Student: The target is a TusA family sulfurtransferase from Betaproteobacteria: MIEANLVVDASNKTCPLPVLYAKKALQTLSVNDTLLIICTDLKAEDDLKNFCKKKGHLYVSGELKDDKLFIILKKC

The starting binder is a nanobody, numbered sequentially: QVQLQESGGGLEQAGDSLRLSCAASGLTFSSSNMGWFRQAPGKEREFVAYISAIGDVTYYTNSVKGRFTISRDNAKNTVYLQMNSLKPEDTAVYYCARISAFIPIGRGDDNVYWGQGTQVTVSS

Backbone model:
């Protein structure tokens, strides 16, 4: 797993909170920095992909481990 | 008044194990995300481990994954750091902290309350 520049715990949060958490976290990062966001709402993967596409960020990966979704985004 | 008191530090040999404790008071512990940070001489304080308020999410910096385990006992308002397979590079003052869901790897925002720290020294 890539070590991220910032990690956000969005577990036990449902739409729209995972996207709002990612938006807030990315605002604090520099271009090319990475964000790991930890989710339990499985809809968060599609929501974050759409958010990245709309805002011009990169959805790097999503991994489901122990019922938690580990998503890596890259600020562009 | 939030108070965090670390304990359990000491002088260890490489390969040894050590458990740190952090007793918390003056906060709603069961709703507080907690973490451990460390600061080696001449370095900035760095993130070590995170545990969510209910304990269902943990996260570790890469250098300690598989060796350190963070845990909590909400009935005792206590956070633990089990440190196995210690290395000289783990030598630092270890701090307990109440932190936000935004885990500051290399950044120190939203950490309002720190303990006094406990020294861990690992010799080869």
């Amino acid at each position: 797993m890539i070590e991220a520049n910032l990690v956000v715990d969005a577990s036990n949060k449902t739409c729209p909170l995972p996207v709002l958490y990612a938006k807030k976290a990315l605002q604090t990062l520099s271009v090319n920095d990475t964000l790991l966001i930890i989710c339990t709402d499985l809809k968060a993967e599609d929501d974050l992909k759409n958010f990245c596409k709309k805002k011009g960020h990169l959805y790097v990966s999503g991994e489901l481990k122990d019922d938690k979704l580990f998503i890596i985004l890259k600020k562009c | 008044q939030v108070q965090l008191q670390e304990s359990g530090g000491g002088l260890e040999q490489a390969g040894d194990s050590l458990r740190l404790s952090c007793a918390a008071s003056g906060l709603t512990f069961s709703s507080s995300n907690m973490g451990w940070f460390r600061q080696a001489p001449g370095k900035e304080r760095e993130f070590v481990a995170y545990i969510s308020a209910i304990g269902d999410v943990t996260y570790y910096t890469n250098s300690v994954k598989g060796r350190f385990t963070i845990s909590r006992d909400n009935a005792k308002n206590t956070v633990y750091l089990q440190m196995n397979s210690l290395k000289p590079e783990d030598t630092a003052v270890y701090y307990c902290a109440r932190i936000s869901a935004f885990i500051p790897i290399g950044r120190g925002d939203d950490n309002v309350y720190w303990g006094q720290g406990t020294q861990v020294t690992v010799s080869s």

How does it sit?

Tutor: Its CDR3 runs along a target strand, Ala101 and Ile103 making backbone hydrogen bonds with the target's Asp9 and Val7. CDR2 covers neighbouring strands, while framework residues Thr61 and Asn62 meet the target's Glu3. All structures and outcomes here come from computation, not from an assay.

Student: Is p.Ser52Ile favourable or unfavourable for binding?

Tutor: Unfavourable, by prediction. Ser52 in CDR2 grazes the target's Asp9, and isoleucine leaves no reliable pose. A small polar group may suit that carboxylate better.

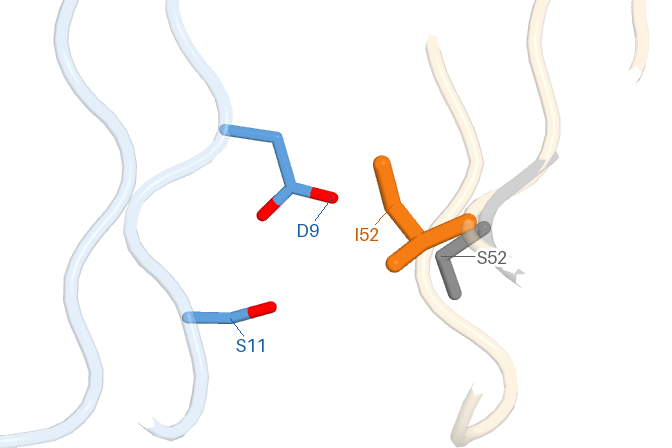
p.Ser52Ile overlaid on the parent pose near Asp9 and Ser11, with the old side chain gray, the new orange and target residues blue. Only one of the repeated predictions is pictured each time, with dashes for its possible hydrogen bonds; the discussion ignores those that don't recur across predictions.

Student: Which way do p.Phe102Ile, p.Ile103Phe and p.Arg107His move binding?

Tutor: Downward, the predictions say, with placement uncertain. These CDR3 mutations remove the ring lying against the target's Val8, Tyr21, Lys24 and Ala25 and enlarge the residue beside its Val7. Swapped hydrophobic shapes may fit poorly, though no mutation is isolated.

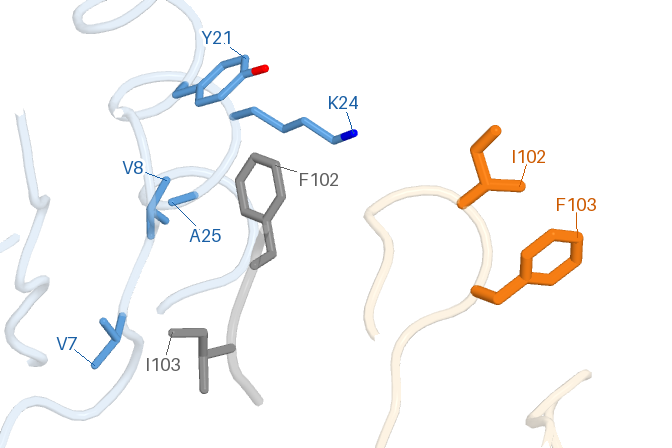
p.Phe102Ile and p.Ile103Phe on the parent pose, near target Val7, Val8 and Tyr21.

Student: Do p.Val57Asn, p.Ala101Val and p.Arg107Tyr make a weaker binder?

Tutor: Yes, much weaker in prediction, without a dependable pose. Val57 nestles against the target's Asp9, Ile38 and Lys68. Making it polar could spoil that packing, or valine at 101 could crowd Asp9.

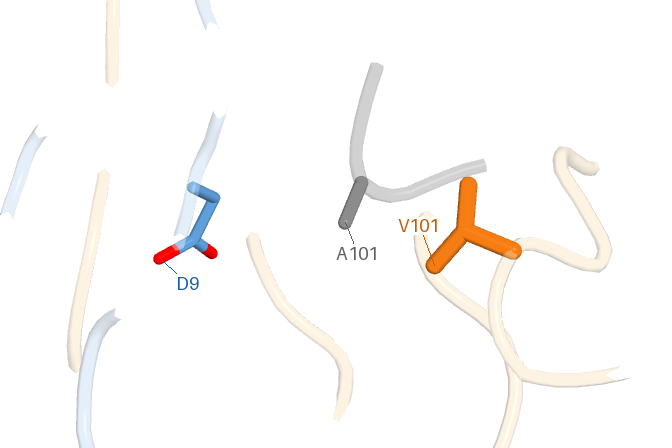
p.Ala101Val on the parent pose, beside target Asp9.

Student: Is p.Ser31Thr favourable?

Tutor: It looks neutral in the model. Neither residue at this CDR1 position keeps a target contact. Ala101 stops packing against the target's Asp9, at no evident cost. The parent sequence stays.

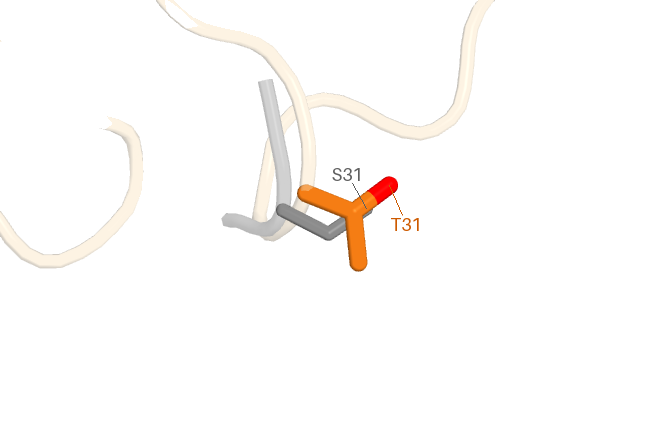
p.Ser31Thr, with no target residue close enough to draw.

Student: In what direction do p.Tyr59Val, p.Phe102Arg and p.Ile103Val take binding?

Tutor: Sharply downward, as computed, and the pose is unresolved. Tyr59 in CDR2 covers the target's Val7 and Leu36. Losing both aromatic rings and adding charge near the target's Lys24 are plausible causes.

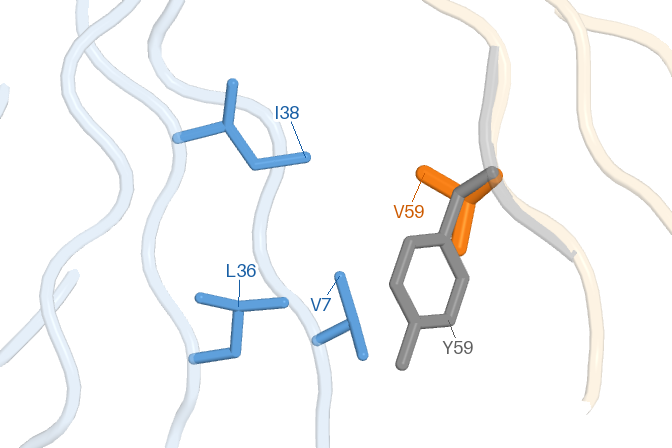
p.Tyr59Val on the parent pose, near target Val7, Leu36 and Ile38.

Student: Does p.Ser52Ala weaken the binder?

Tutor: Yes, it is predicted weaker, with no trustworthy pose. Alanine is small, so bulk cannot explain both mutations here. The serine hydroxyl may help near the target's Asp9 or support its own loop.

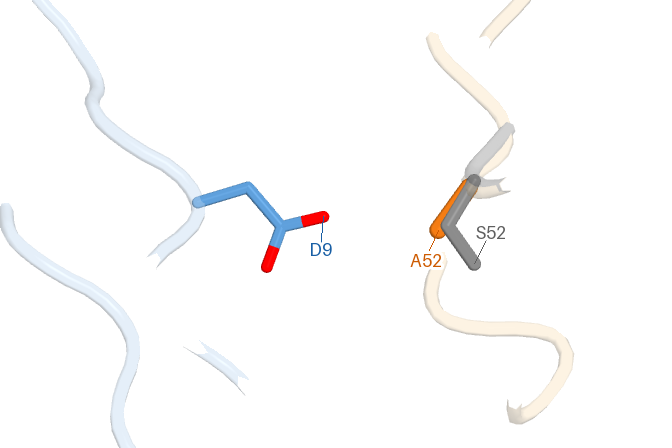
p.Ser52Ala on the parent pose, beside target Asp9.

Student: Are p.Tyr50Arg, p.Asp56Phe and p.Ala101Ser favourable together?

Tutor: Strongly unfavourable in prediction, with no settled placement. In CDR2, Tyr50 hydrogen-bonds to the target's Asp9, and Asp56 to its Asn12 and, through backbone, Lys68. Disrupting this polar network may be responsible, but the effects are inseparable.

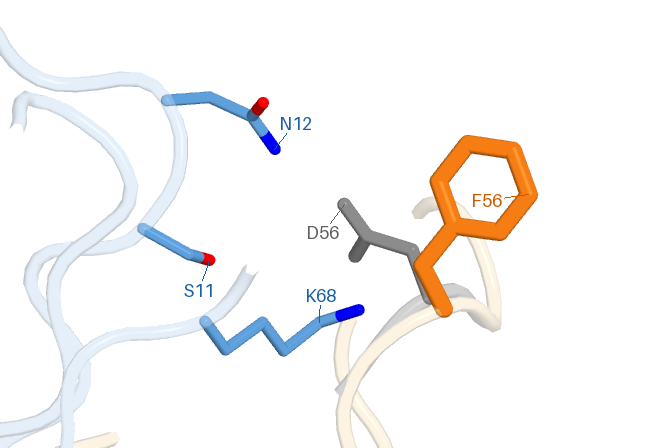
p.Asp56Phe on the parent pose, near target Ser11, Asn12 and Lys68.

Student: Where does p.Tyr59Asn move binding?

Tutor: Far downward, by computation, leaving the pose uncertain. A short amide probably cannot cover the target's hydrophobic Val7 and Leu36 as the ring does.

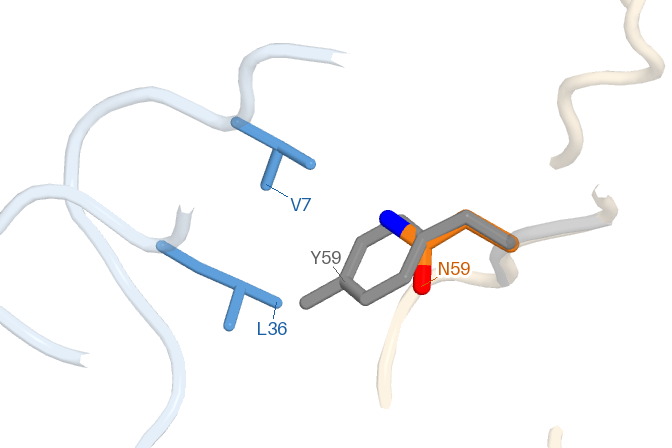
p.Tyr59Asn on the parent pose, near target Val7 and Leu36.

Student: Is the p.Ala101Tyr design a weaker binder?

Tutor: Yes, weaker as modelled, and not reliably placed. Ala101 sits against the target's Asp9, where a large ring may obstruct backbone pairing.

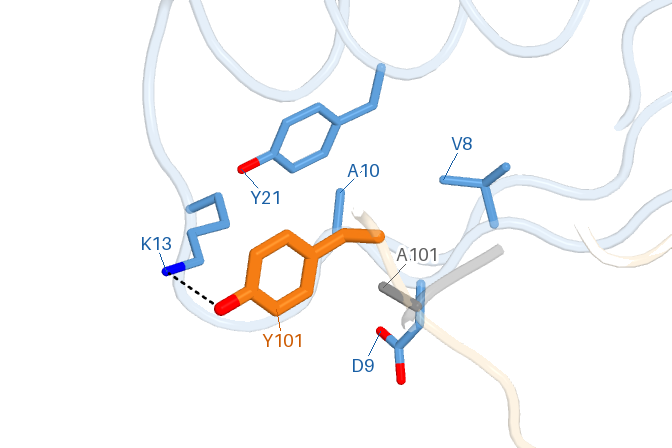
p.Ala101Tyr near target Val8, Asp9 and Tyr21.

Student: Is p.Arg107Tyr alone favourable or unfavourable?

Tutor: Predicted unfavourable, with no firm pose. Arg107 has no lasting target contact, so the contacts don't explain this.

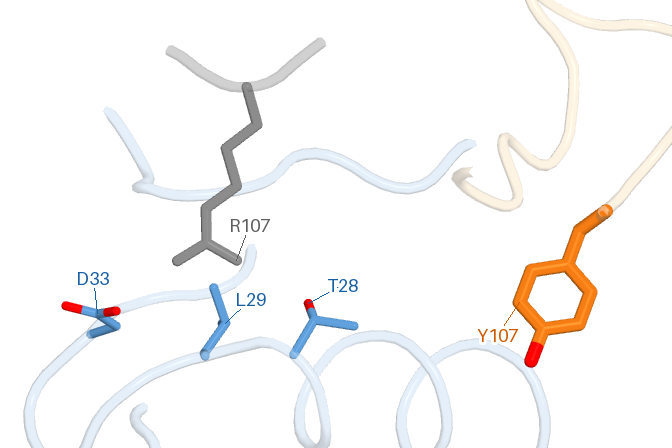
p.Arg107Tyr on the parent pose, near target Thr28, Leu29 and Asp33.

Student: Which way, if any, does p.Pro104Tyr shift binding?

Tutor: Strongly upward, the predictions say. Proline in CDR3 only brushes the target's Leu6. Tyrosine packs against Leu6 and the helix residue Thr28, and hydrogen-bonds to Thr28. Its ring and hydroxyl seem suited to this partly hydrophobic, partly polar patch.

Elsewhere, Tyr59 gains a hydrogen bond to the target's Glu3, and Ile105 pairs backbones with its Asn5, perhaps because removing proline frees the loop. This becomes the parent sequence.

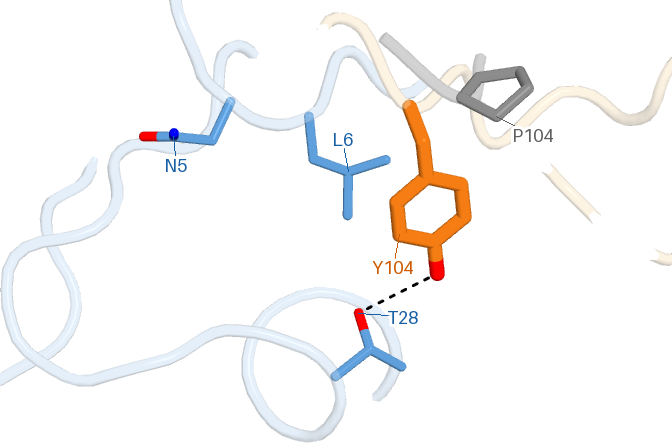
p.Pro104Tyr near target Asn5, Leu6 and Thr28.

Student: Do p.Ala101Gly, p.Ile103Leu and p.Tyr104Phe weaken it?

Tutor: Yes, greatly, in prediction, and placement becomes doubtful. Phenylalanine lacks the hydroxyl for the target's Thr28, while glycine and leucine may loosen the pairing with its Asp9 and Val7. Any could contribute.

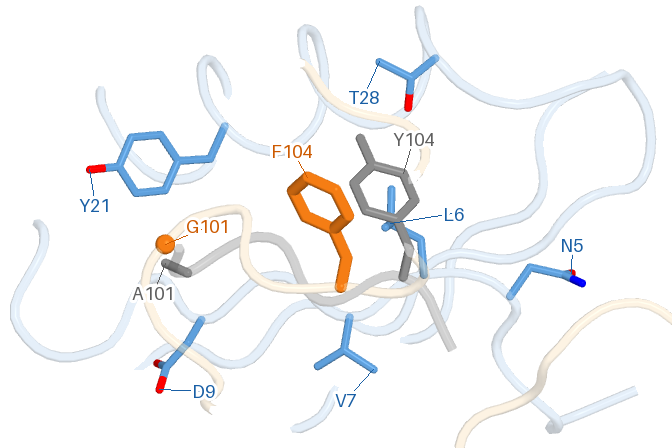
p.Tyr104Phe and p.Ala101Gly near target Leu6, Asp9 and Thr28.

Student: Is p.Ala101Asp favourable?

Tutor: Highly unfavourable, as computed. Aspartate keeps the backbone bond to the target's Asp9 and adds a hydrogen bond to its Tyr21, but no longer packs against Asp9. The Tyr59 bond to Glu3 and Tyr104 packing on Thr28 also disappear. Repulsion between the neighbouring carboxylates may outweigh the new bond.

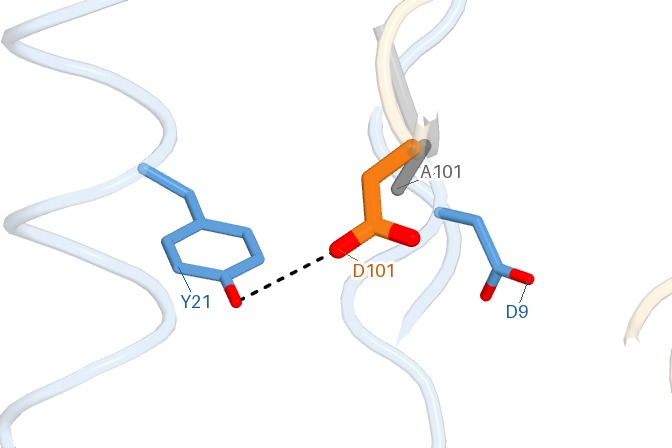
p.Ala101Asp near target Asp9 and Tyr21.

Student: How do p.Asp56Asn, p.Val57Asp and p.Tyr104Leu move binding?

Tutor: Steeply downward in the model, with no convincing pose. Negative charge moves from beside the target's Asn12 to beside its Asp9 and Ile38, and leucine cannot hydrogen-bond to its Thr28. Either could hurt.

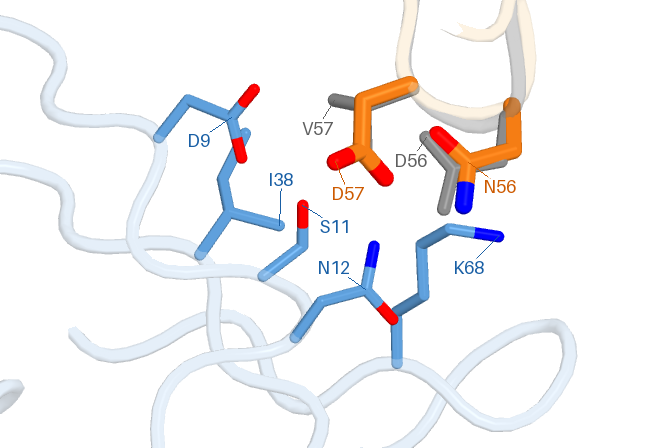
p.Val57Asp and p.Asp56Asn on the parent pose, near target Asp9, Asn12, Ile38 and Lys68.

Student: Do p.Val57Leu, p.Phe102Met and p.Ile105Leu give a weaker binder?

Tutor: Yes, far weaker by prediction, and the pose is unclear. Ile105 lies against the target's Glu3, Asn5 and Val7. All three positions stay hydrophobic, suggesting that shape matters at one or more.

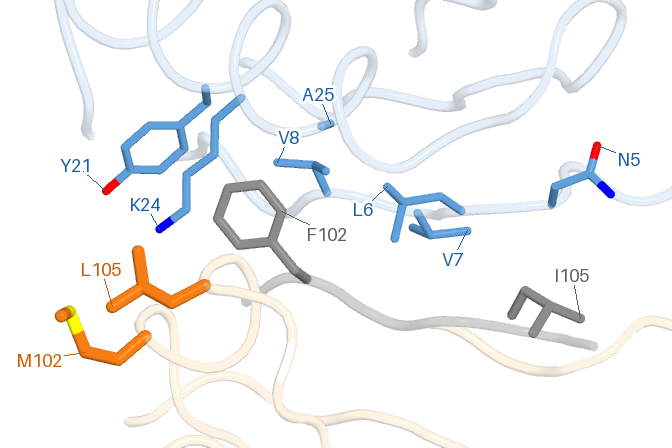
p.Phe102Met and p.Ile105Leu on the parent pose, near target Asn5, Val7, Val8 and Tyr21.

Student: Are p.Tyr59Asp, p.Phe102Asn and p.Gly106Ala favourable?

Tutor: Very unfavourable, as modelled, without a secure placement. Both rings give way to short polar groups, probably uncovering the target's Val7, Val8 and Leu36. Gly106 only skims its Asn5, and alanine's share is unknown.

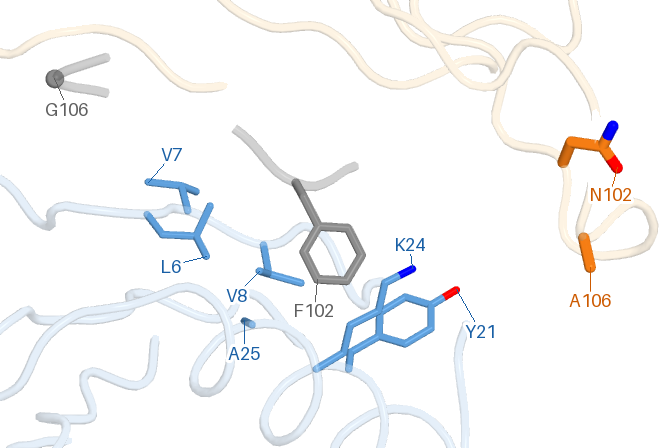
p.Phe102Asn and p.Gly106Ala on the parent pose, near target Leu6, Val8 and Tyr21.

Student: What direction does binding take with p.Ser31Thr, p.Ile99Val and p.Ala101Pro?

Tutor: Upward, in prediction. Positions 31 and 99 make no steady target contact before or after. Pro101 retains the packing and backbone bond with the target's Asp9, necessarily through its carbonyl, while Ile103 stops packing against Val7. Proline may stiffen CDR3 usefully, but no mutation can take sole credit. All three enter the parent sequence.

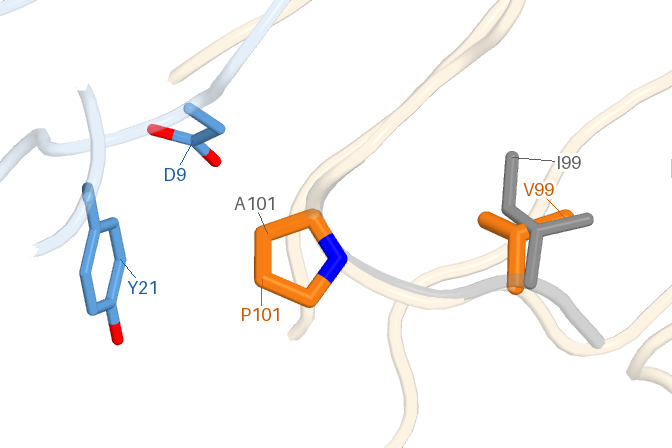
p.Ala101Pro and p.Ile99Val, with target Asp9 and Tyr21.

Student: Does p.Ser52Arg weaken the binder?

Tutor: Yes, it is predicted much weaker, with no reliable pose. Although opposite in charge to the target's Asp9, arginine may be too long for a place that seems to suit a small hydroxyl.

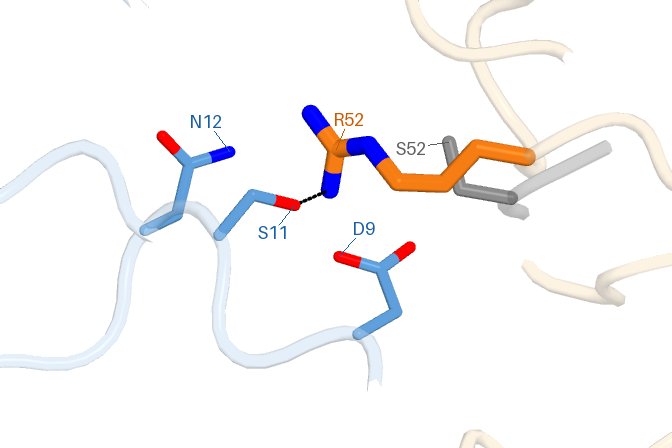
p.Ser52Arg near target Asp9, Ser11 and Asn12.

Student: Which design is best overall?

Tutor: The one carrying p.Ser31Thr, p.Ile99Val, p.Ala101Pro and p.Pro104Tyr, with a confidently modelled interface and far better predicted binding than the start: QVQLQESGGGLEQAGDSLRLSCAASGLTFSTSNMGWFRQAPGKEREFVAYISAIGDVTYYTNSVKGRFTISRDNAKNTVYLQMNSLKPEDTAVYYCARVSPFIYIGRGDDNVYWGQGTQVTVSS

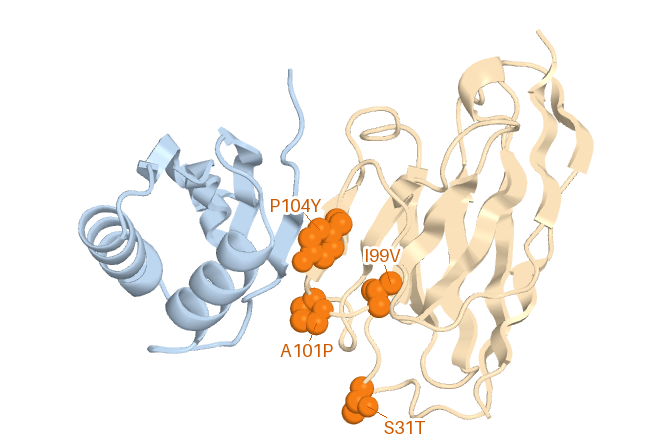
The final complex, target pale blue and binder pale orange, with mutated side chains as orange spheres.

Student: What does this target want from a binder?

Tutor: The predictions favour CDR3 backbone pairing from positions 101, 103 and 105 to the target's Asp9, Val7 and Asn5, with a compact nonpolar residue at 101. They favour tyrosine at 104 for the target's Leu6 and Thr28, tyrosine at 59 over its Val7 and Leu36, and serine at 52.

The best design also keeps Phe102 against the target's helix, branched hydrophobic residues at 57, 103 and 105, and hydrogen bonds from Tyr50 and Asp56, though these positions are only mutated in groups. The predictions argue against a large ring or negative charge at 101, short polar replacements for the interface rings, and replacing Ser52 or Arg107 merely because they make little contact.